The surface that this minibinder covered, on a phage tail assembly protein from Alphaproteobacteria, was made of helices and their adjoining loops. It mixed hydrophobic side chains with charged ones and with exposed stretches of backbone.

Target sequence: MFAVDKNPTFTHVVKVKVPVNGGYEDQTIKTTFNVIPVEEAVKFDLTEGQDTTAFLKRAVAHMDDLVDVEKNPLPYNDDLRDQLIALPYVRSALARSYFASVSGAFAGN

Starting binder, 66 residues: GLSEEERAVLRFARKTGSPKRERNARAYVEVAQLEEEAGGPVPVDENDRLEALFALAVFRQYERQQ

Predicted structure:
Amino acid sequence: MFAVDKNPTFTHVVKVKVPVNGGYEDQTIKTTFNVIPVEEAVKFDLTEGQDTTAFLKRAVAHMDDLVDVEKNPLPYNDDLRDQLIALPYVRSALARSYFASVSGAFAGN
Amino acid sequence: GLSEEERAVLRFARKTGSPKRERNARAYVEVAQLEEEAGGPVPVDENDRLEALFALAVFRQYERQQ
Repeated sequence: MFAVDKNPTFTHVVKVKVPVNGGYEDQTIKTTFNVIPVEEAVKFDLTEGQDTTAFLKRAVAHMDDLVDVEKNPLPYNDDLRDQLIALPYVRSALARSYFASVSGAFAGN
Repeated sequence: GLSEEERAVLRFARKTGSPKRERNARAYVEVAQLEEEAGGPVPVDENDRLEALFALAVFRQYERQQ
């Protein structure tokens, strides 16, 4: 049985290596991604690392389990998403997670 | 020699008519060949890694939709 969804999404817990004093700390962002149709995806320019931000603004539908530095919950909004995507270590982790998921590189082998 | 998937990724990129997609596909093939020769993951520039992952991802997504 295959369920047809005209606007498919999937959720993945994205691991992020956050720079801290003396090294890195592993954190996670529970991210719901929109599946971008192939004909749209091929129009993004990722050749020189450009447009990864634009790609992720399109791909990220929602983020869950966000907290501030005092561990208080932060509700998702688009401005918070954009702030997180502006961080290179977050941007790279999100992009790798999206591409690996849609290619089947994680578990679908 | 190139694997069948590597040839298919290049062929798909060429069909797009986009030099950018062709560069992504060549990045994928180059990384795949290096990792095959090394027998595992190799360190590559993050931009090259993302280009390679992008090329493979859009190709496999396209193939599943056919």

On one side of the site, the target's helical V38, A41 and V42 led into a loop running from F44 to T47. On the other, a helix presented S92, R96, F99 and S103. The binder met this surface with its second and third helices. All structures were computed rather than measured, as was each verdict on whether an edit strengthened, weakened or maintained binding. Each variant was made from the best design so far, called the parent, and compared with it.

R21→I, in the binder's second helix, improved predicted binding. The arginine had rested against the target's V42 and hydrogen-bonded to the backbone of V42 and F44, whereas isoleucine kept only the packing. Nearby, the binder's S18 and K20 gained hydrogen bonds to the target backbone and its F12 reached the target's V38, although K20 lost a salt bridge to the target's D45. A compact hydrophobic residue may suit the valine opposite better than a long, charged one. This variant became the parent.

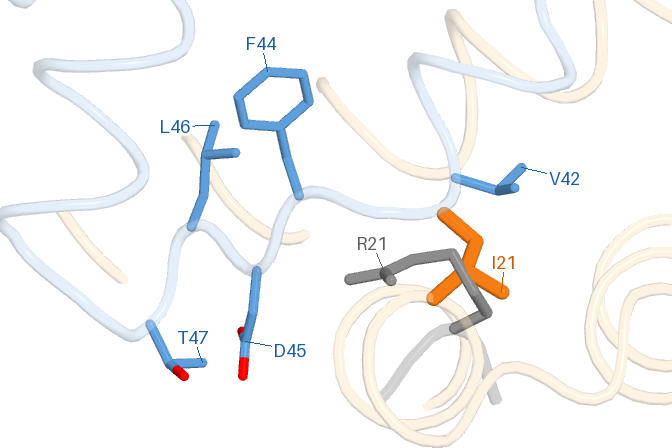
R21→I, with the old side chain in gray, the new one in orange, and the target's V42 and F44 through T47 in blue. In every panel, a dashed line is a polar contact in that particular model; only those that persist from model to model count as bonds in the text.

I21→V together with Y62→W gave a better predicted binder. Both positions kept their target partners, valine against V42 and tryptophan, in the third helix, against V38. The binder's K20 regained its salt bridge, while the new backbone bonds from S18 and K20 disappeared. The larger ring may cover V38 more fully, but neither edit was tested alone. Both were carried forward.

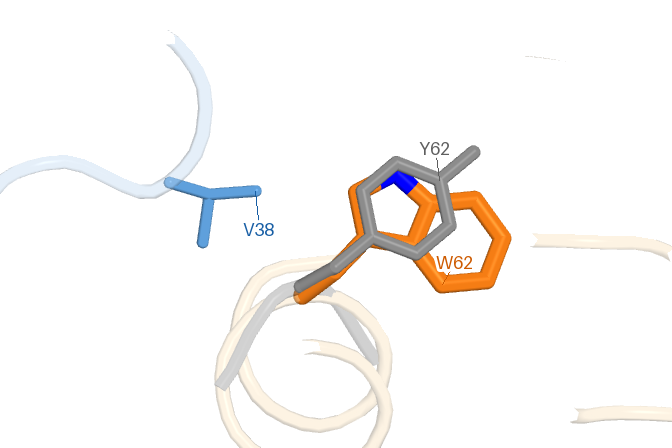
Y62→W beside the target's V38.

With E51→H, in the third helix, predicted binding was greatly reduced. Glutamate had lain against the target's L46 and T47 and hydrogen-bonded to the backbone of E48. Histidine made no lasting contact, and the binder's K20, R23 and N47 also lost contacts along that stretch. The rigid ring probably fitted poorly so close to the loop.

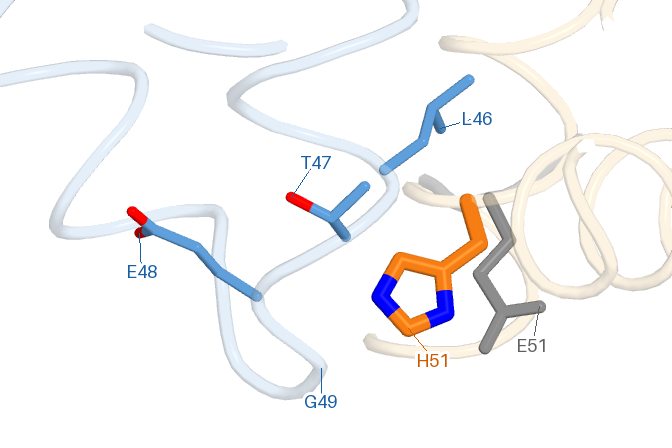
E51→H near the target's L46, T47, E48 and G49.

Combining R23→N with F54→L produced a much poorer predicted binder. The shorter asparagine gave up arginine's contact with the target's T47. The binder's F54 had sat among the target's A41, L46 and F99, bridging the two sides of the site, and leucine reached only the latter two. Either loss could have mattered.

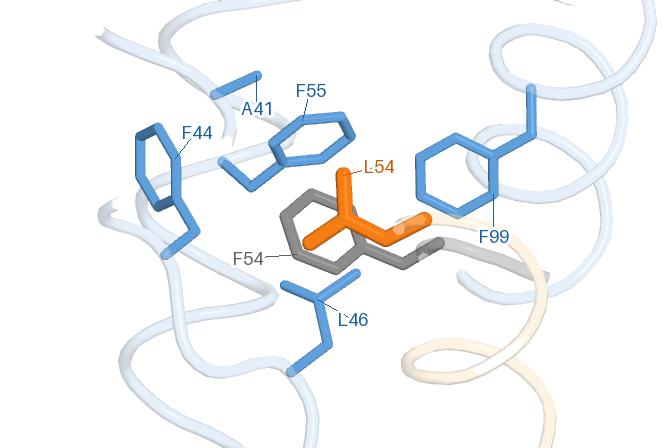
F54→L, from the double edit, among the target's A41, F44, L46, F55 and F99.

F54→L on its own also reduced predicted binding sharply. Contact with the target's A41 again vanished, and the binder's E51 now lay close to the like-charged D45 of the target. The leucine was thus sufficient for a large loss without the edit at position 23. It is hydrophobic, but apparently could not fill the space occupied by a broad, flat ring.

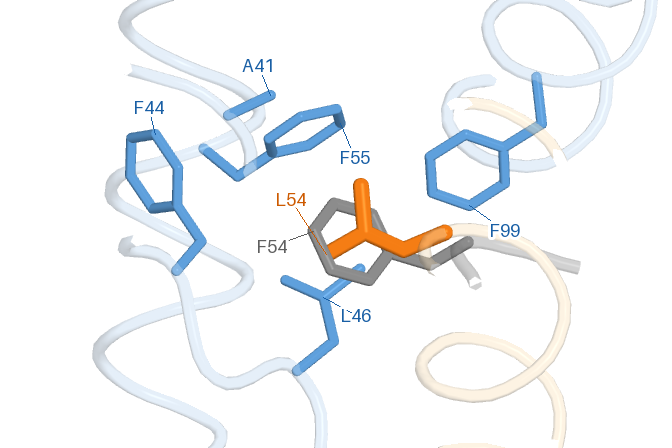
F54→L alone, with the target's A41, F44, L46, F55 and F99.

The variant carrying F54→V and Q61→F was a far poorer predicted binder. In the parent, Q61 touched the target's V38 and hydrogen-bonded to the backbone of I36, a bond that a phenylalanine side chain cannot make. Valine at 54 is also smaller than leucine. The variant could not be placed reliably on the target, so both explanations are inferences from the parent.

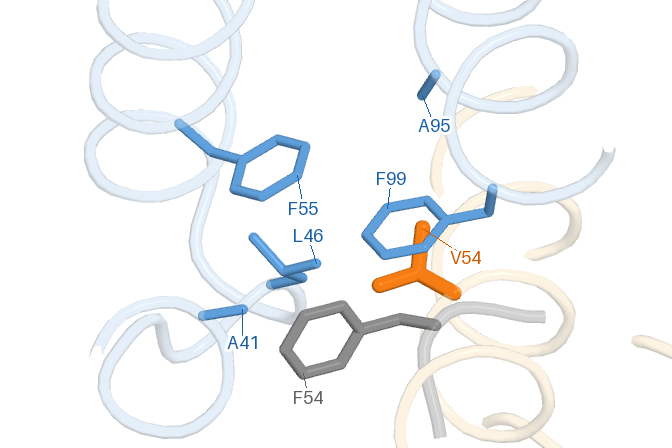
F54→V with the target's A41, L46, F55, A95 and F99.

When E46→L was paired with R64→Y, predicted binding was strongly reduced. These residues lay toward opposite ends of the binder's third helix. E46 had formed a salt bridge with the target's R96 and a hydrogen bond with S92, while R64 had bonded to the backbone of the target's V102. The new contacts were uncertain, but replacing both charged side chains may have loosened the helix at each end.

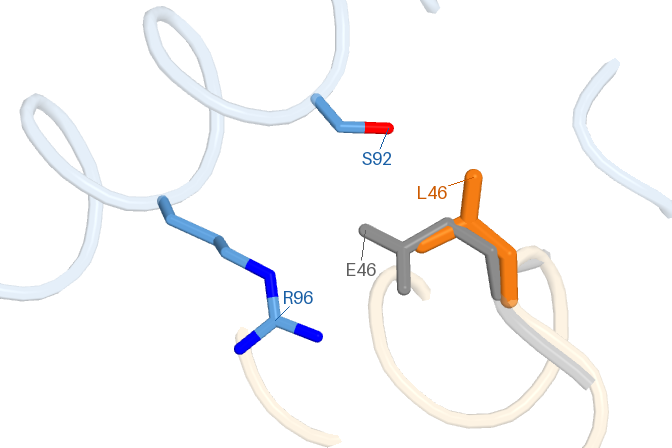
E46→L near the target's S92 and R96, with the variant laid onto the parent's pose.

K20→T plus R60→L made a much poorer predicted binder. The lysine had paired with the target's D45, and the arginine had leaned on the target's S103. Threonine has neither the reach nor the charge for that salt bridge, which is one plausible cost. No dependable complex emerged, however, and the two edits could not be separated.

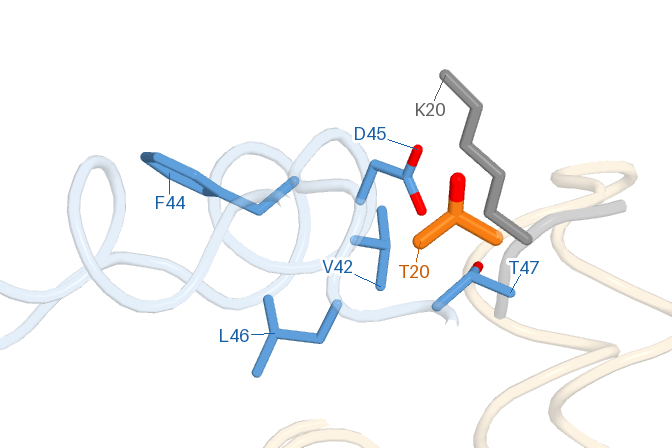
K20→T, overlaid on the parent's pose, beside the target's V42 and F44 through T47.

R23→T with F54→I reduced predicted binding greatly. The edits removed the arginine that met the target's T47 and the ring that lay among its A41, L46 and F99. Although the variant's position on the target was unresolved, the outcome agreed with those of the other aliphatic replacements at 54.

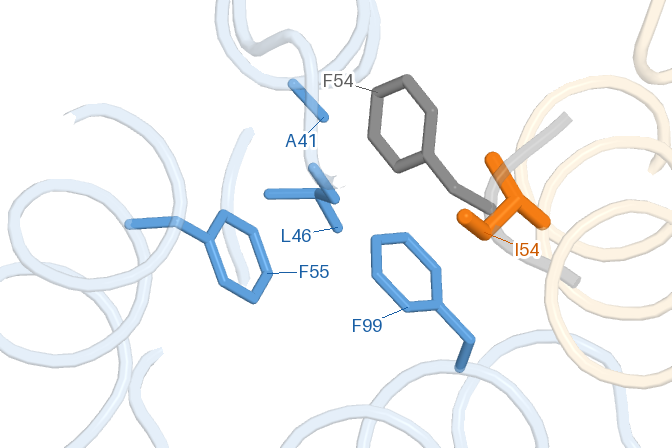
F54→I amid the target's A41, L46, F55 and F99.

N24→S and A57→L together yielded a far poorer predicted binder. The parent's N24 only grazed the target's L46 and T47, while its A57 sat against the target's F99. Leucine may have been too bulky where a methyl group already made contact, but without a trustworthy structure or a single-edit variant, that remained conjecture.

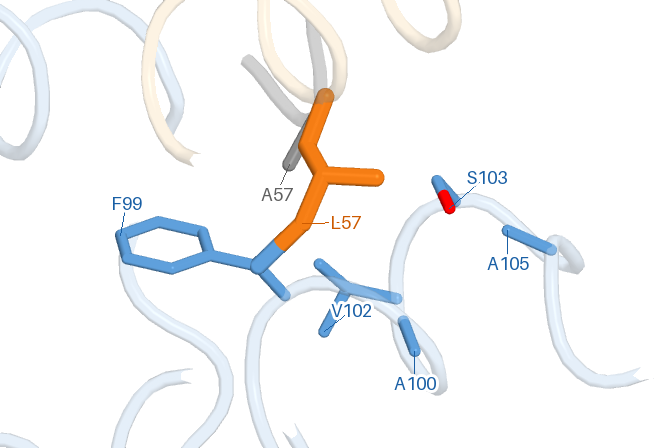
A57→L facing the target's F99, V102 and S103.

Under N24→L and R49→E, predicted binding was heavily reduced. The binder's R49 had been near the target's R96, so reversing its charge might have been expected to help, and N24 had made only marginal contact. The parent's contacts did not explain the result, and the variant had no reliable modelled arrangement.

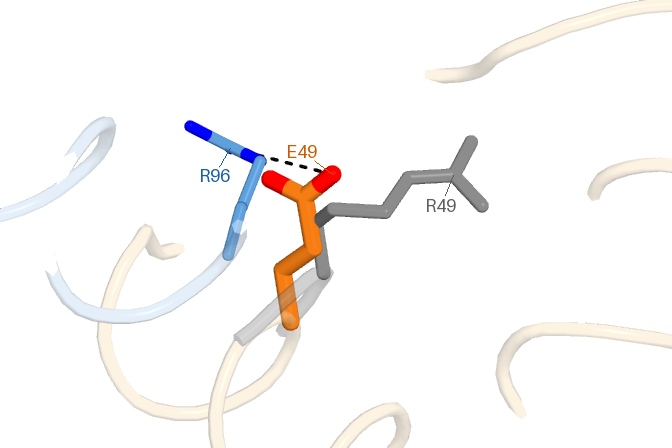
R49→E opposite the target's R96.

F54→Y gave a much poorer predicted binder. Tyrosine still packed against the target's L46 and F99, but met A41 through a backbone hydrogen bond instead of packing. The binder's N47 and E51 both lost touch with the target's E48. Accommodating a hydroxyl in this hydrophobic pocket, and stripping it of water, may have cost more than the new bond returned.

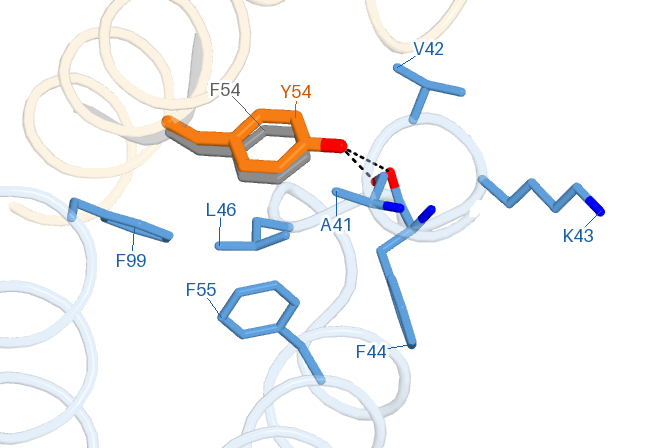
F54→Y surrounded by the target's A41, F44, L46, F55 and F99.

After W62→M, predicted binding was greatly reduced. Tryptophan had covered the target's V38, as tyrosine did before it. A thin, flexible methionine may be a poor substitute for an aromatic face, though the complex was too uncertain to show where it went.

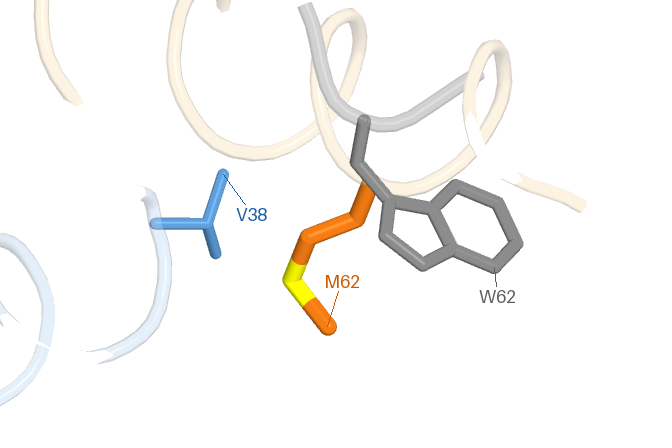
W62→M next to the target's V38.

E51→A improved predicted binding by a large margin. Alanine kept the packing against the target's L46 and T47 while giving up the backbone bond to E48. The binder's S18 regained its bond to the target's V42, and its K20 met the target's F44 and switched salt-bridge partners from D45 to D51. Removing a negative charge near these acidic residues may have helped. Since histidine also removed that charge and fared badly, small size probably mattered too. This variant became the parent.

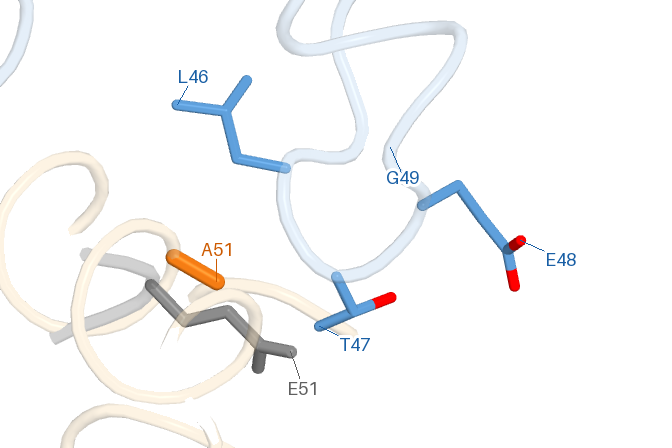
E51→A against the target's L46, T47, E48 and G49.

L53→E left predicted binding essentially unchanged. Like leucine, glutamate lay along the target's R96 and F99, and it added a salt bridge to R96. Meanwhile the binder's L50 shifted from the target's A95 and F99 to R96, and its R64 lost a backbone bond to the target's S103. Gains and losses may have cancelled, and the edit was not kept.

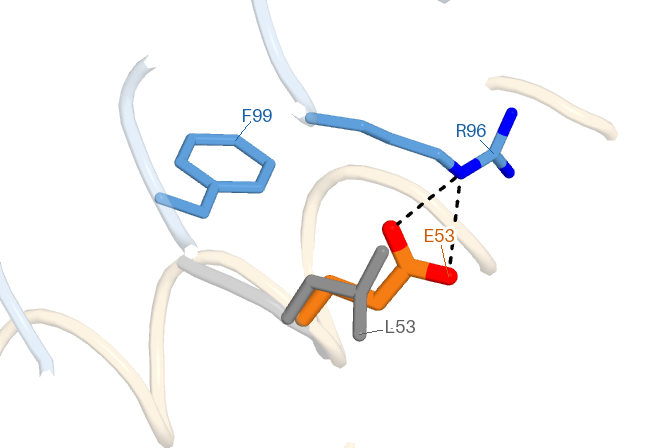
L53→E alongside the target's R96 and F99.

N47→E with Q61→R made a poorer predicted binder. Asparagine had packed against the target's T47, whereas glutamate only brushed that region. Arginine preserved glutamine's contacts with the target's I36 and V38. This points tentatively to position 47, where a negative charge was added near the acidic loop, but neither edit was isolated. The parent was retained.

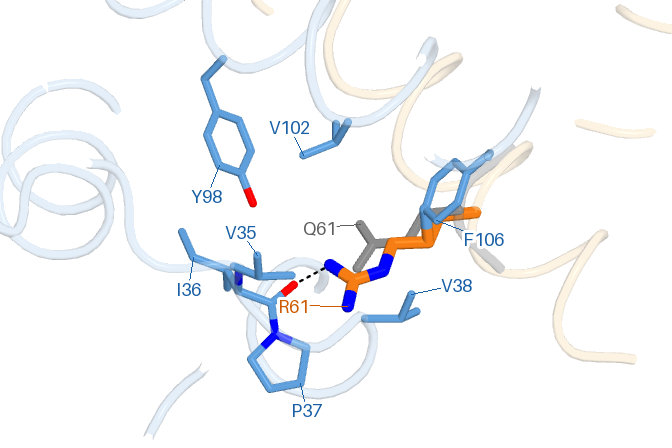
Q61→R near the target's I36, P37, V38, V102 and F106.

The best design overall carried R21→V, E51→A and Y62→W. It was a far better predicted binder than the start, and its interface was modelled with confidence.

Final binder: GLSEEERAVLRFARKTGSPKVERNARAYVEVAQLEEEAGGPVPVDENDRLAALFALAVFRQWERQQ

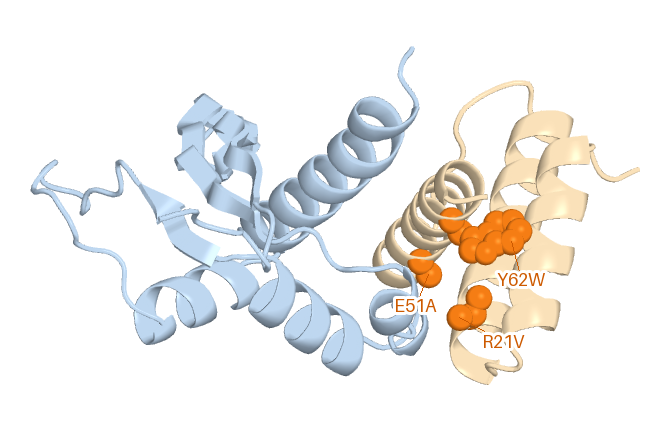
The final complex, with the target in pale blue, the binder in pale orange and the side chains that differ from the start as orange spheres.

For this target, the predictions favored a hydrophobic center built on the binder's F54, which in the final complex touched the target's A41, F44, L46, F55 and F99. Around it they favored alanine at binder position 51 against the loop, a compact hydrophobic residue at 21 against the target's V42, and an aromatic ring at 62 over its V38. The binder's L50, L53 and A57 covered the target's F99, with position 53 also accepting glutamate.

Polar contacts bordered this center. The binder's K20 and R23 paired with the target's D51 and D45, its E46 paired with the target's R96, and its S18, N24, Q61 and R64 bonded to target backbone. Those that were edited were changed only in pairs, so their individual worth is uncertain. The predictions argued most clearly against leucine or tyrosine at binder position 54, histidine at 51 and methionine at 62, and more tentatively against extra bulk at 57 or a negative charge at 47.